# Fitting a nanobody to a helix and its flanking loops on a Maf-like protein

How do you grip a surface that offers so little to hold? This site on a Maf-like protein from an Acidimicrobiaceae bacterium consists of a helix, a neighbouring strand and glycine-containing loops. Many of its side chains are small or nonpolar, so a binder has to match a low relief while also satisfying exposed backbone groups.

Target sequence: MVERLAISKLDTAVMDGEPGVAADTVVVIDGEVLGKPRTAERAEDMLRRLSGRPHKVITGVAVSGPGGRASTTVTTTVTLHNLGETEIARYVEGGEPLDKAGGYAIQGEASRFVASVDGSRDNVIGLPVVEMLGLLATVGWAPG

Starting nanobody (VHH): EVQLVESGGGLVQAGGSLRLSCVASGITIIDNPVAWYRQPPGNERDWVATIYRSYINYADSVKGRFTVSRDNAKNTLYLQMNSLEPEDTATYYCWDAFTNIWGQGTLVTVSS

Backbone model:
Amino acid sequence: MVERLAISKLDTAVMDGEPGVAADTVVVIDGEVLGKPRTAERAEDMLRRLSGRPHKVITGVAVSGPGGRASTTVTTTVTLHNLGETEIARYVEGGEPLDKAGGYAIQGEASRFVASVDGSRDNVIGLPVVEMLGLLATVGWAPG
Amino acid sequence: EVQLVESGGGLVQAGGSLRLSCVASGITIIDNPVAWYRQPPGNERDWVATIYRSYINYADSVKGRFTVSRDNAKNTLYLQMNSLEPEDTATYYCWDAFTNIWGQGTLVTVSS
């Protein structure tokens, strides 16, 4: 189920991109996809849901080359510390989370919220480089 | 240092077979995407085949005739080339995607 949602978003992204690579990242908790909150209130609600619990970060990657097209999904499990309401409000006031899936960015001020990462940290950033290079090789792309 | 060394090239008549080897040193290639490319005389380098974990893929021009495989114990990539045609004449290179290292190449000449 989650894989099909990621693939569907990837197919849309690949249509918009040039030959090569497209990627899209979602945050999933309790089987529900958390998108970009777009408002402070939605960002706070998302962070309350993620607080003290594991969630999945799923990036779909699609590539094209001489060997055709290929796609995959990369899943990382992230667990946040228990977050207080004041912590959440201060982070959201900074504006960083409004354009981030799940309401946080692991590289920014929210890095201190993270208790553990199981899997690719590059995936949480939204660019799973190792998996992307592997797929590119399977469709006959090589640099230079 | 990572090195990839191809061997097994030579002269063969059309319809014949050759098996190319690529021995890796300085890196274990069993989990890496590794590929064969070929450069026909006077032309650009073309992709031939890739093996990466359970993924195996071939260029349309060689599908059904060429088989890529590897021997993890020997850290070696193979290309079995059957039903060779004159247009298969090229220098064949192996490539490791994660290190972006190329071998020196081995020449395959297919005579009509």

All structures and binding outcomes here were computed, not measured. Numbering is sequential along each chain and follows no antibody scheme.

In the starting model, the binder's CDR2 lay against the target helix around G134, A137 and T138. Framework residues and CDR3 covered the target loop from G140 to P143. Each trial mutated the current lead, initially this design, and was compared with it.

## CDR2 and the rim of CDR3

Trial 1 combined Y55H and N100T. The binder's Y55 had rested against target T138, while N100 in CDR3 only grazed target P143. Predicted binding was weaker. Both new residues kept those contacts, but binder W95 lost touch with target A137. This pair alone could not show which mutation was responsible, and neither was kept.

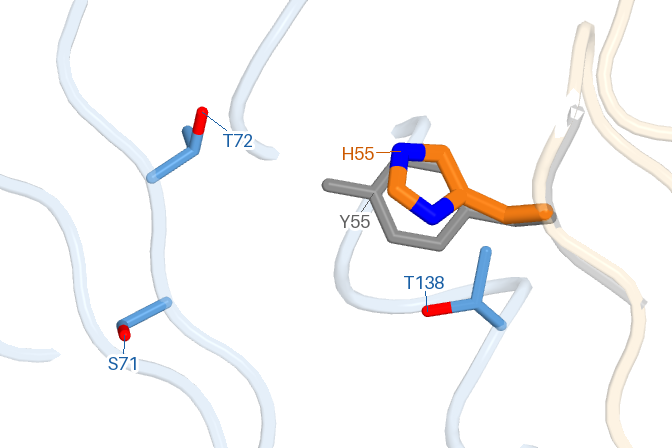
Y55H near target S71, T72 and T138, with the old side chain in gray, the new one in orange and target residues in blue. Throughout, dashed lines are the polar contacts of just the one model drawn; some don't hold up in repeat predictions, and the text doesn't count them.

Trial 2 paired Y52N with A97V. The ring of binder Y52 had covered target G134 and T138, and A97 had been in marginal contact with target A137. Computed binding fell sharply, and the model could not place the binder reliably. Losing a broad ring or crowding position 97 could each explain this.

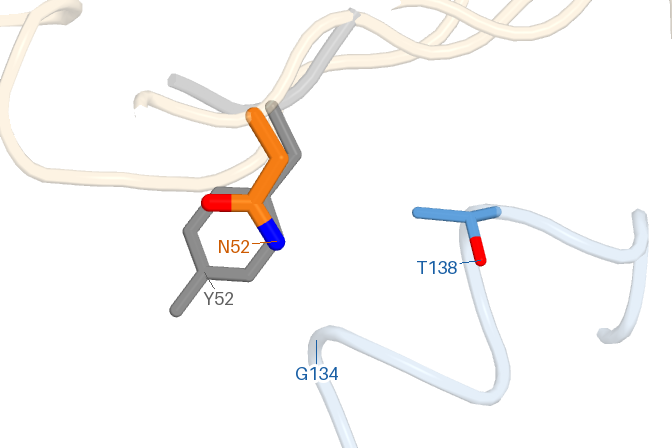
Y52N beside target G134 and T138.

Trial 3 made Y55H alone, again replacing the tyrosine that leaned on target T138. The mutation was predicted to be tolerated, with essentially no change, and was not adopted. Histidine only brushed T138, suggesting that the tyrosine contact had contributed little. It also pointed to N100T as the likely liability in trial 1.

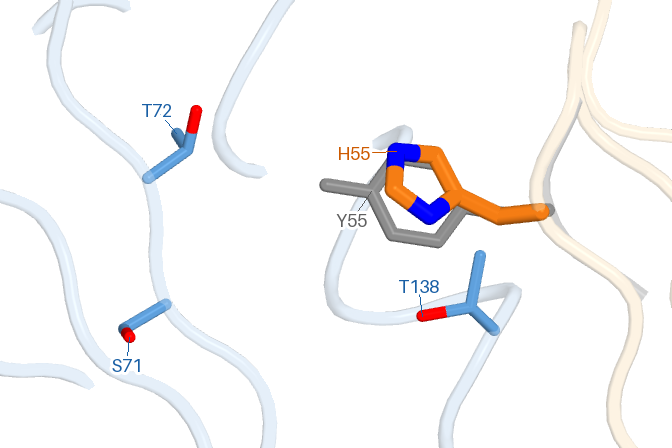
Y55H alongside target S71, T72 and T138.

Trial 4 introduced Y55S and F98L, changing the binder residues that touched target T138 and V130, respectively. Predicted binding stayed about level, so the starting design remained the current lead. S55 had no consistent partner, while L98 reached both V130 and L133, a natural setting for a nonpolar side chain.

Other contacts shifted too. Binder Y37 gained a hydrogen bond to the backbone of target W141, and binder P33 left target A137. Binder N57 traded its hydrogen bonds with target G67 and T138 for simple contact with T138. Gains and losses may have cancelled.

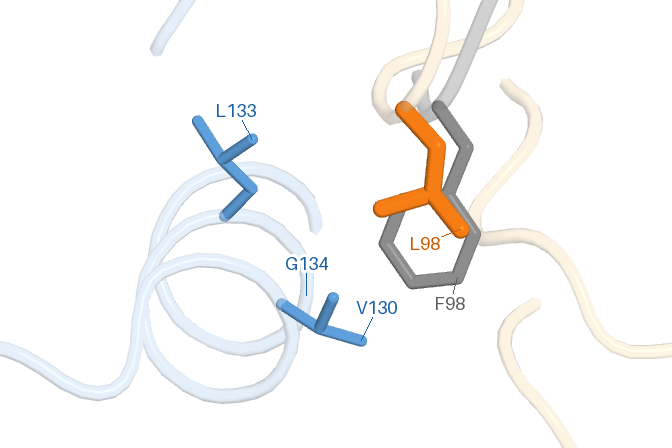
F98L next to target V130, L133 and G134.

## The strand side and the P143 edge

Trial 5 tested Y55R, at the position where tyrosine touched only target T138. Predicted binding was stronger, and this variant became the current lead. R55 kept the T138 contact, added target L135 and hydrogen-bonded to the backbone of target S71 in the strand. Arginine probably suited the spot because its long stem could lie against the helix while its polar tip reached the strand.

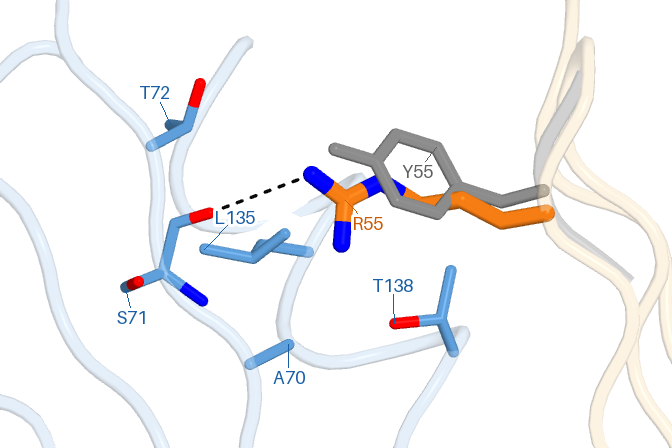
Y55R among target A70, S71, T72, L135 and T138.

Trial 6 made N100V, replacing the binder asparagine that skimmed target P143. The predicted effect was negative. Valine touched P143 just as lightly, so the contacts did not explain the loss. Both valine and the threonine of trial 1 branch at the beta carbon, which may suit this part of CDR3 poorly.

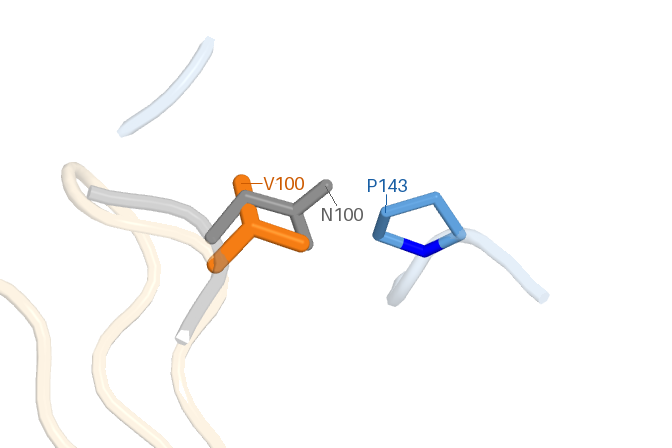
N100V close to target P143.

Trial 7 combined R55Y with A97L. Binder R55 had linked target S71, L135 and T138, whereas A97 had hardly met target A137. Predicted binding was far weaker, and no dependable pose emerged. Because R55Y simply restored the starting residue, this variant was the starting design plus A97L. That design had docked, so leucine was the likely cause of the lost pose, perhaps through lack of room.

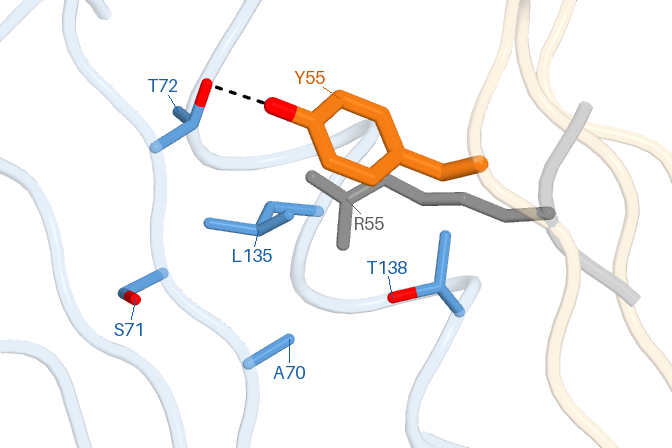
R55Y with target A70, S71, T72, L135 and T138.

## CDR2 along the helix

Trial 8 made Y52A, removing the binder ring that lay over target G134 and T138. This was predicted to be severely damaging, and the binder had no convincing placement. Glycine leaves a bare patch on a helix that an aromatic ring can cover closely. Alanine was presumably too small to do so.

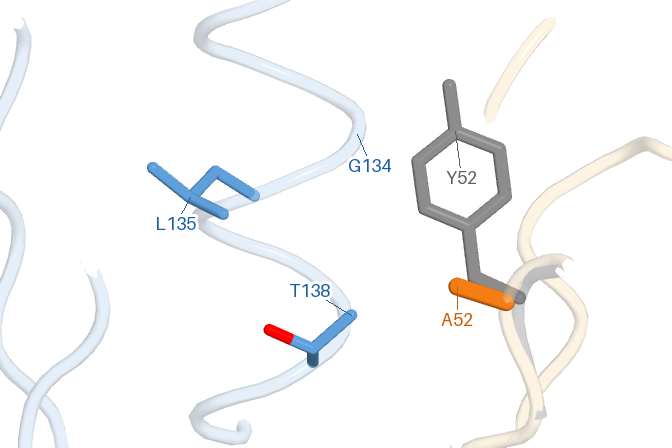
Y52A, with the variant overlaid on the earlier pose, by target G134, L135 and T138.

Trial 9 tried R55W in place of the arginine that bridged target S71, L135 and T138. Computed binding went down. Tryptophan touched only T138, much as tyrosine had. Bulk apparently could not substitute for a flexible side chain able to reach the strand backbone.

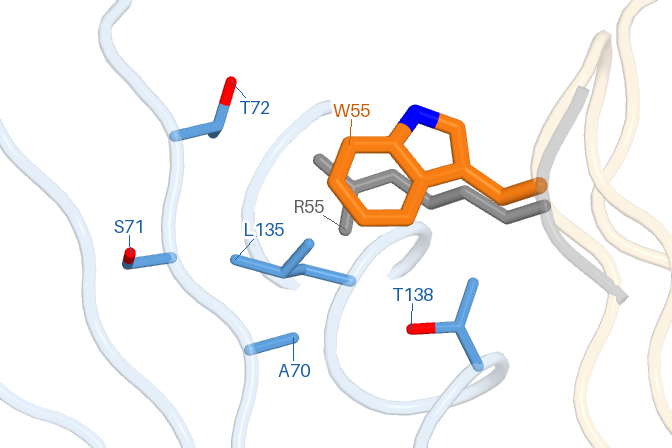
R55W amid target A70, S71, T72, L135 and T138.

In trial 10, Y52Q exchanged the ring covering target G134 and T138 for an amide. Predicted binding dropped steeply, with the pose left uncertain. Glutamine is longer than alanine, but it is polar and flexible and probably could not supply the same broad, flat face.

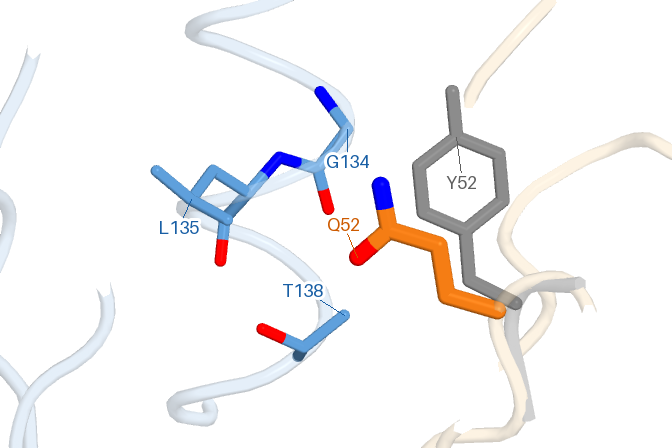
Y52Q, with the variant superimposed on the earlier pose, near target G134, L135 and T138.

Trial 11 made N57L. The binder's asparagine had hydrogen-bonded to the backbones of target G67 and T138. The predicted effect was strongly negative, and the model settled on no trustworthy complex. Leucine's side chain cannot form those bonds. However, they had also vanished in trial 4 without a net cost, so forcing a bulkier, greasy group against polar backbone may have been part of the problem.

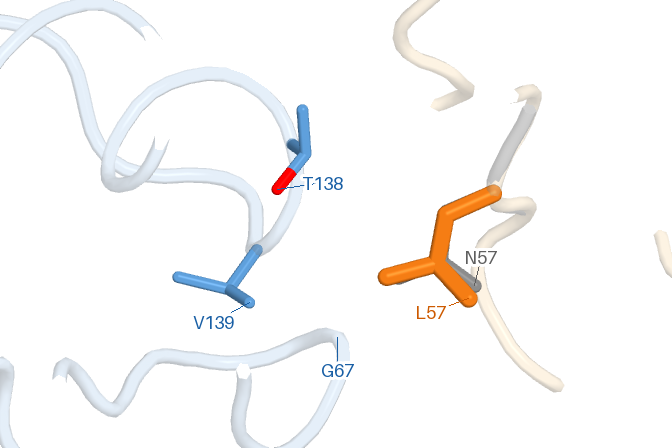
N57L, with the variant placed on the earlier pose, beside target G67, T138 and V139.

Trial 12 brought together T50A and N57S. Binder T50 had hydrogen-bonded to the backbone of target A137 and nestled against A137 and T138, while N57 had bonded to G67 and T138. Predicted binding weakened, leaving the Y55R design as the current lead. A50 lost its hydrogen bond and made only faint contact, and S57 kept the bond to T138 but not to G67. Either shortening could have loosened the fit.

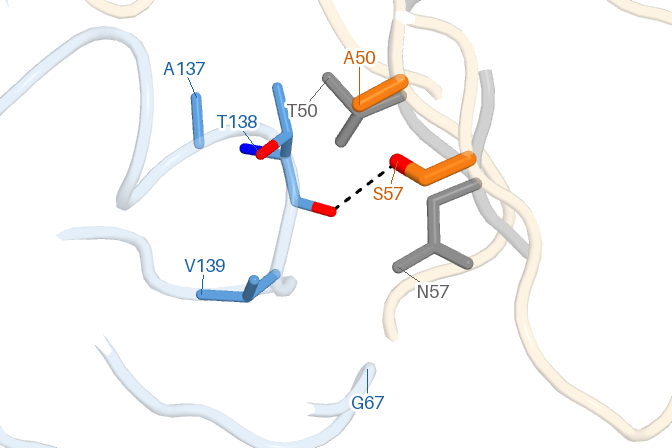
T50A and N57S with target G67, A137, T138 and V139.

## CDR1 and CDR2 around G134

Trial 13 combined P33A in CDR1 with Y52W. Binder P33 had sat against target G134 and A137, and Y52 against G134 and T138. The pair was predicted to be advantageous and became the current lead, with R55 retained.

W52 spread across target E131, G134, L135 and T138, while A33 made only light contact with G134 and A137. Binder R53 gained a salt bridge to target E131, and binder F98 picked up target L133. The larger ring plausibly covered more helix, and alanine may have made room for it, but the trial did not separate their contributions.

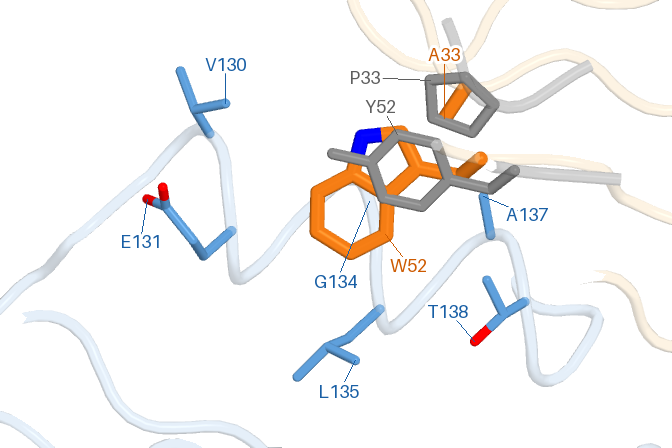
Y52W and P33A against target V130, E131, G134, L135, A137 and T138.

Trial 14 made W52Y and R55H. Binder W52 had spanned target E131, G134, L135 and T138, and R55 had reached the S71 backbone as well as L135 and T138. Computed binding declined. Y52 covered only G134 and T138, and H55 retained L135 and T138 without the strand hydrogen bond. Binder A33 settled more closely on G134, evidently not enough to compensate. The result fitted the earlier trends at both positions, though the loss could not be divided between them.

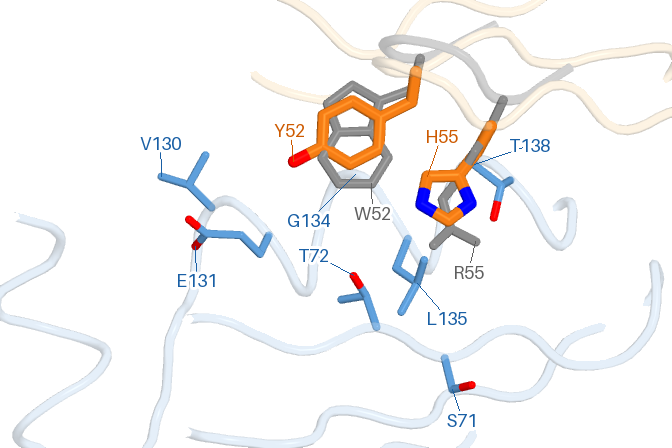
W52Y and R55H near target S71, T72, V130, E131, G134, L135 and T138.

Trial 15 tested W52Q, replacing the indole that stretched along the target helix from E131 to T138. Predicted binding was much weaker. The binder adopted a different pose, in which Q52 hydrogen-bonded to target D122. As in trials 8 and 10, the original binding mode appeared to depend on an aromatic ring here.

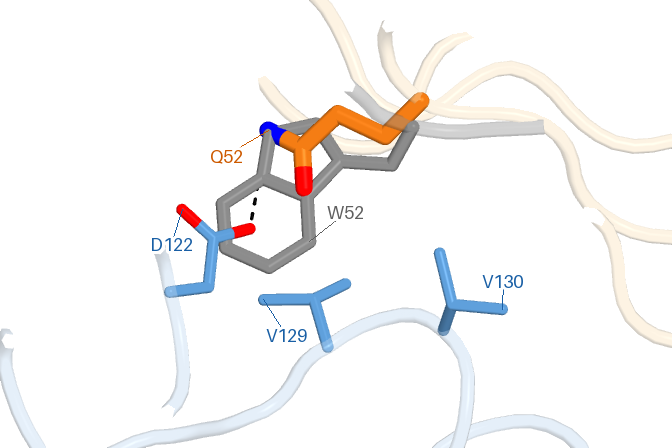
W52Q, with the old binder overlaid on the new pose, near target D122, V129 and V130.

## The whole interface

The best design overall came from trial 13 and carried P33A, Y52W and Y55R. Its predicted binding was far stronger than that of the start, although the modelled interface was only moderately confident.

Final sequence: EVQLVESGGGLVQAGGSLRLSCVASGITIIDNAVAWYRQPPGNERDWVATIWRSRINYADSVKGRFTVSRDNAKNTLYLQMNSLEPEDTATYYCWDAFTNIWGQGTLVTVSS

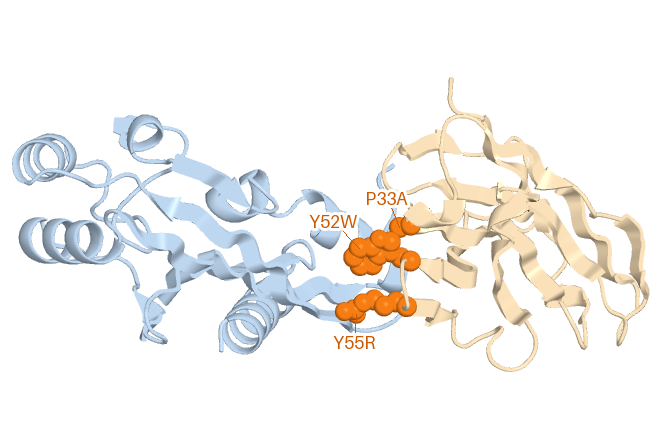
The final complex, with the target in pale blue, the binder in pale orange and side chains that differ from the start as orange spheres.

The predictions favor a large aromatic residue at binder position 52, lying over target G134 and its helical neighbours. The best version was tryptophan accompanied by A33, with binder R53 pairing with target E131. At position 55 they favor arginine, which could touch L135 and T138 while bonding to the S71 backbone. Compact polar residues, T50 and N57, appear to suit the exposed backbone of target A137, T138 and G67.

Binder Y37, W47, W95 and W102 supplied aromatic contacts to the target loops, but they were never mutated, so their importance is untested. Position 98 faced target V130 and L133, where leucine seemed an acceptable alternative to phenylalanine, though it was tried only in a pair.

The predictions argue against small or polar nonaromatic residues at binder position 52 and against leucine at 57. Shortening 50 and 57 together was also disfavored, as were beta-branched residues at 100. Position 97, tested only alongside other mutations, is probably best left as alanine.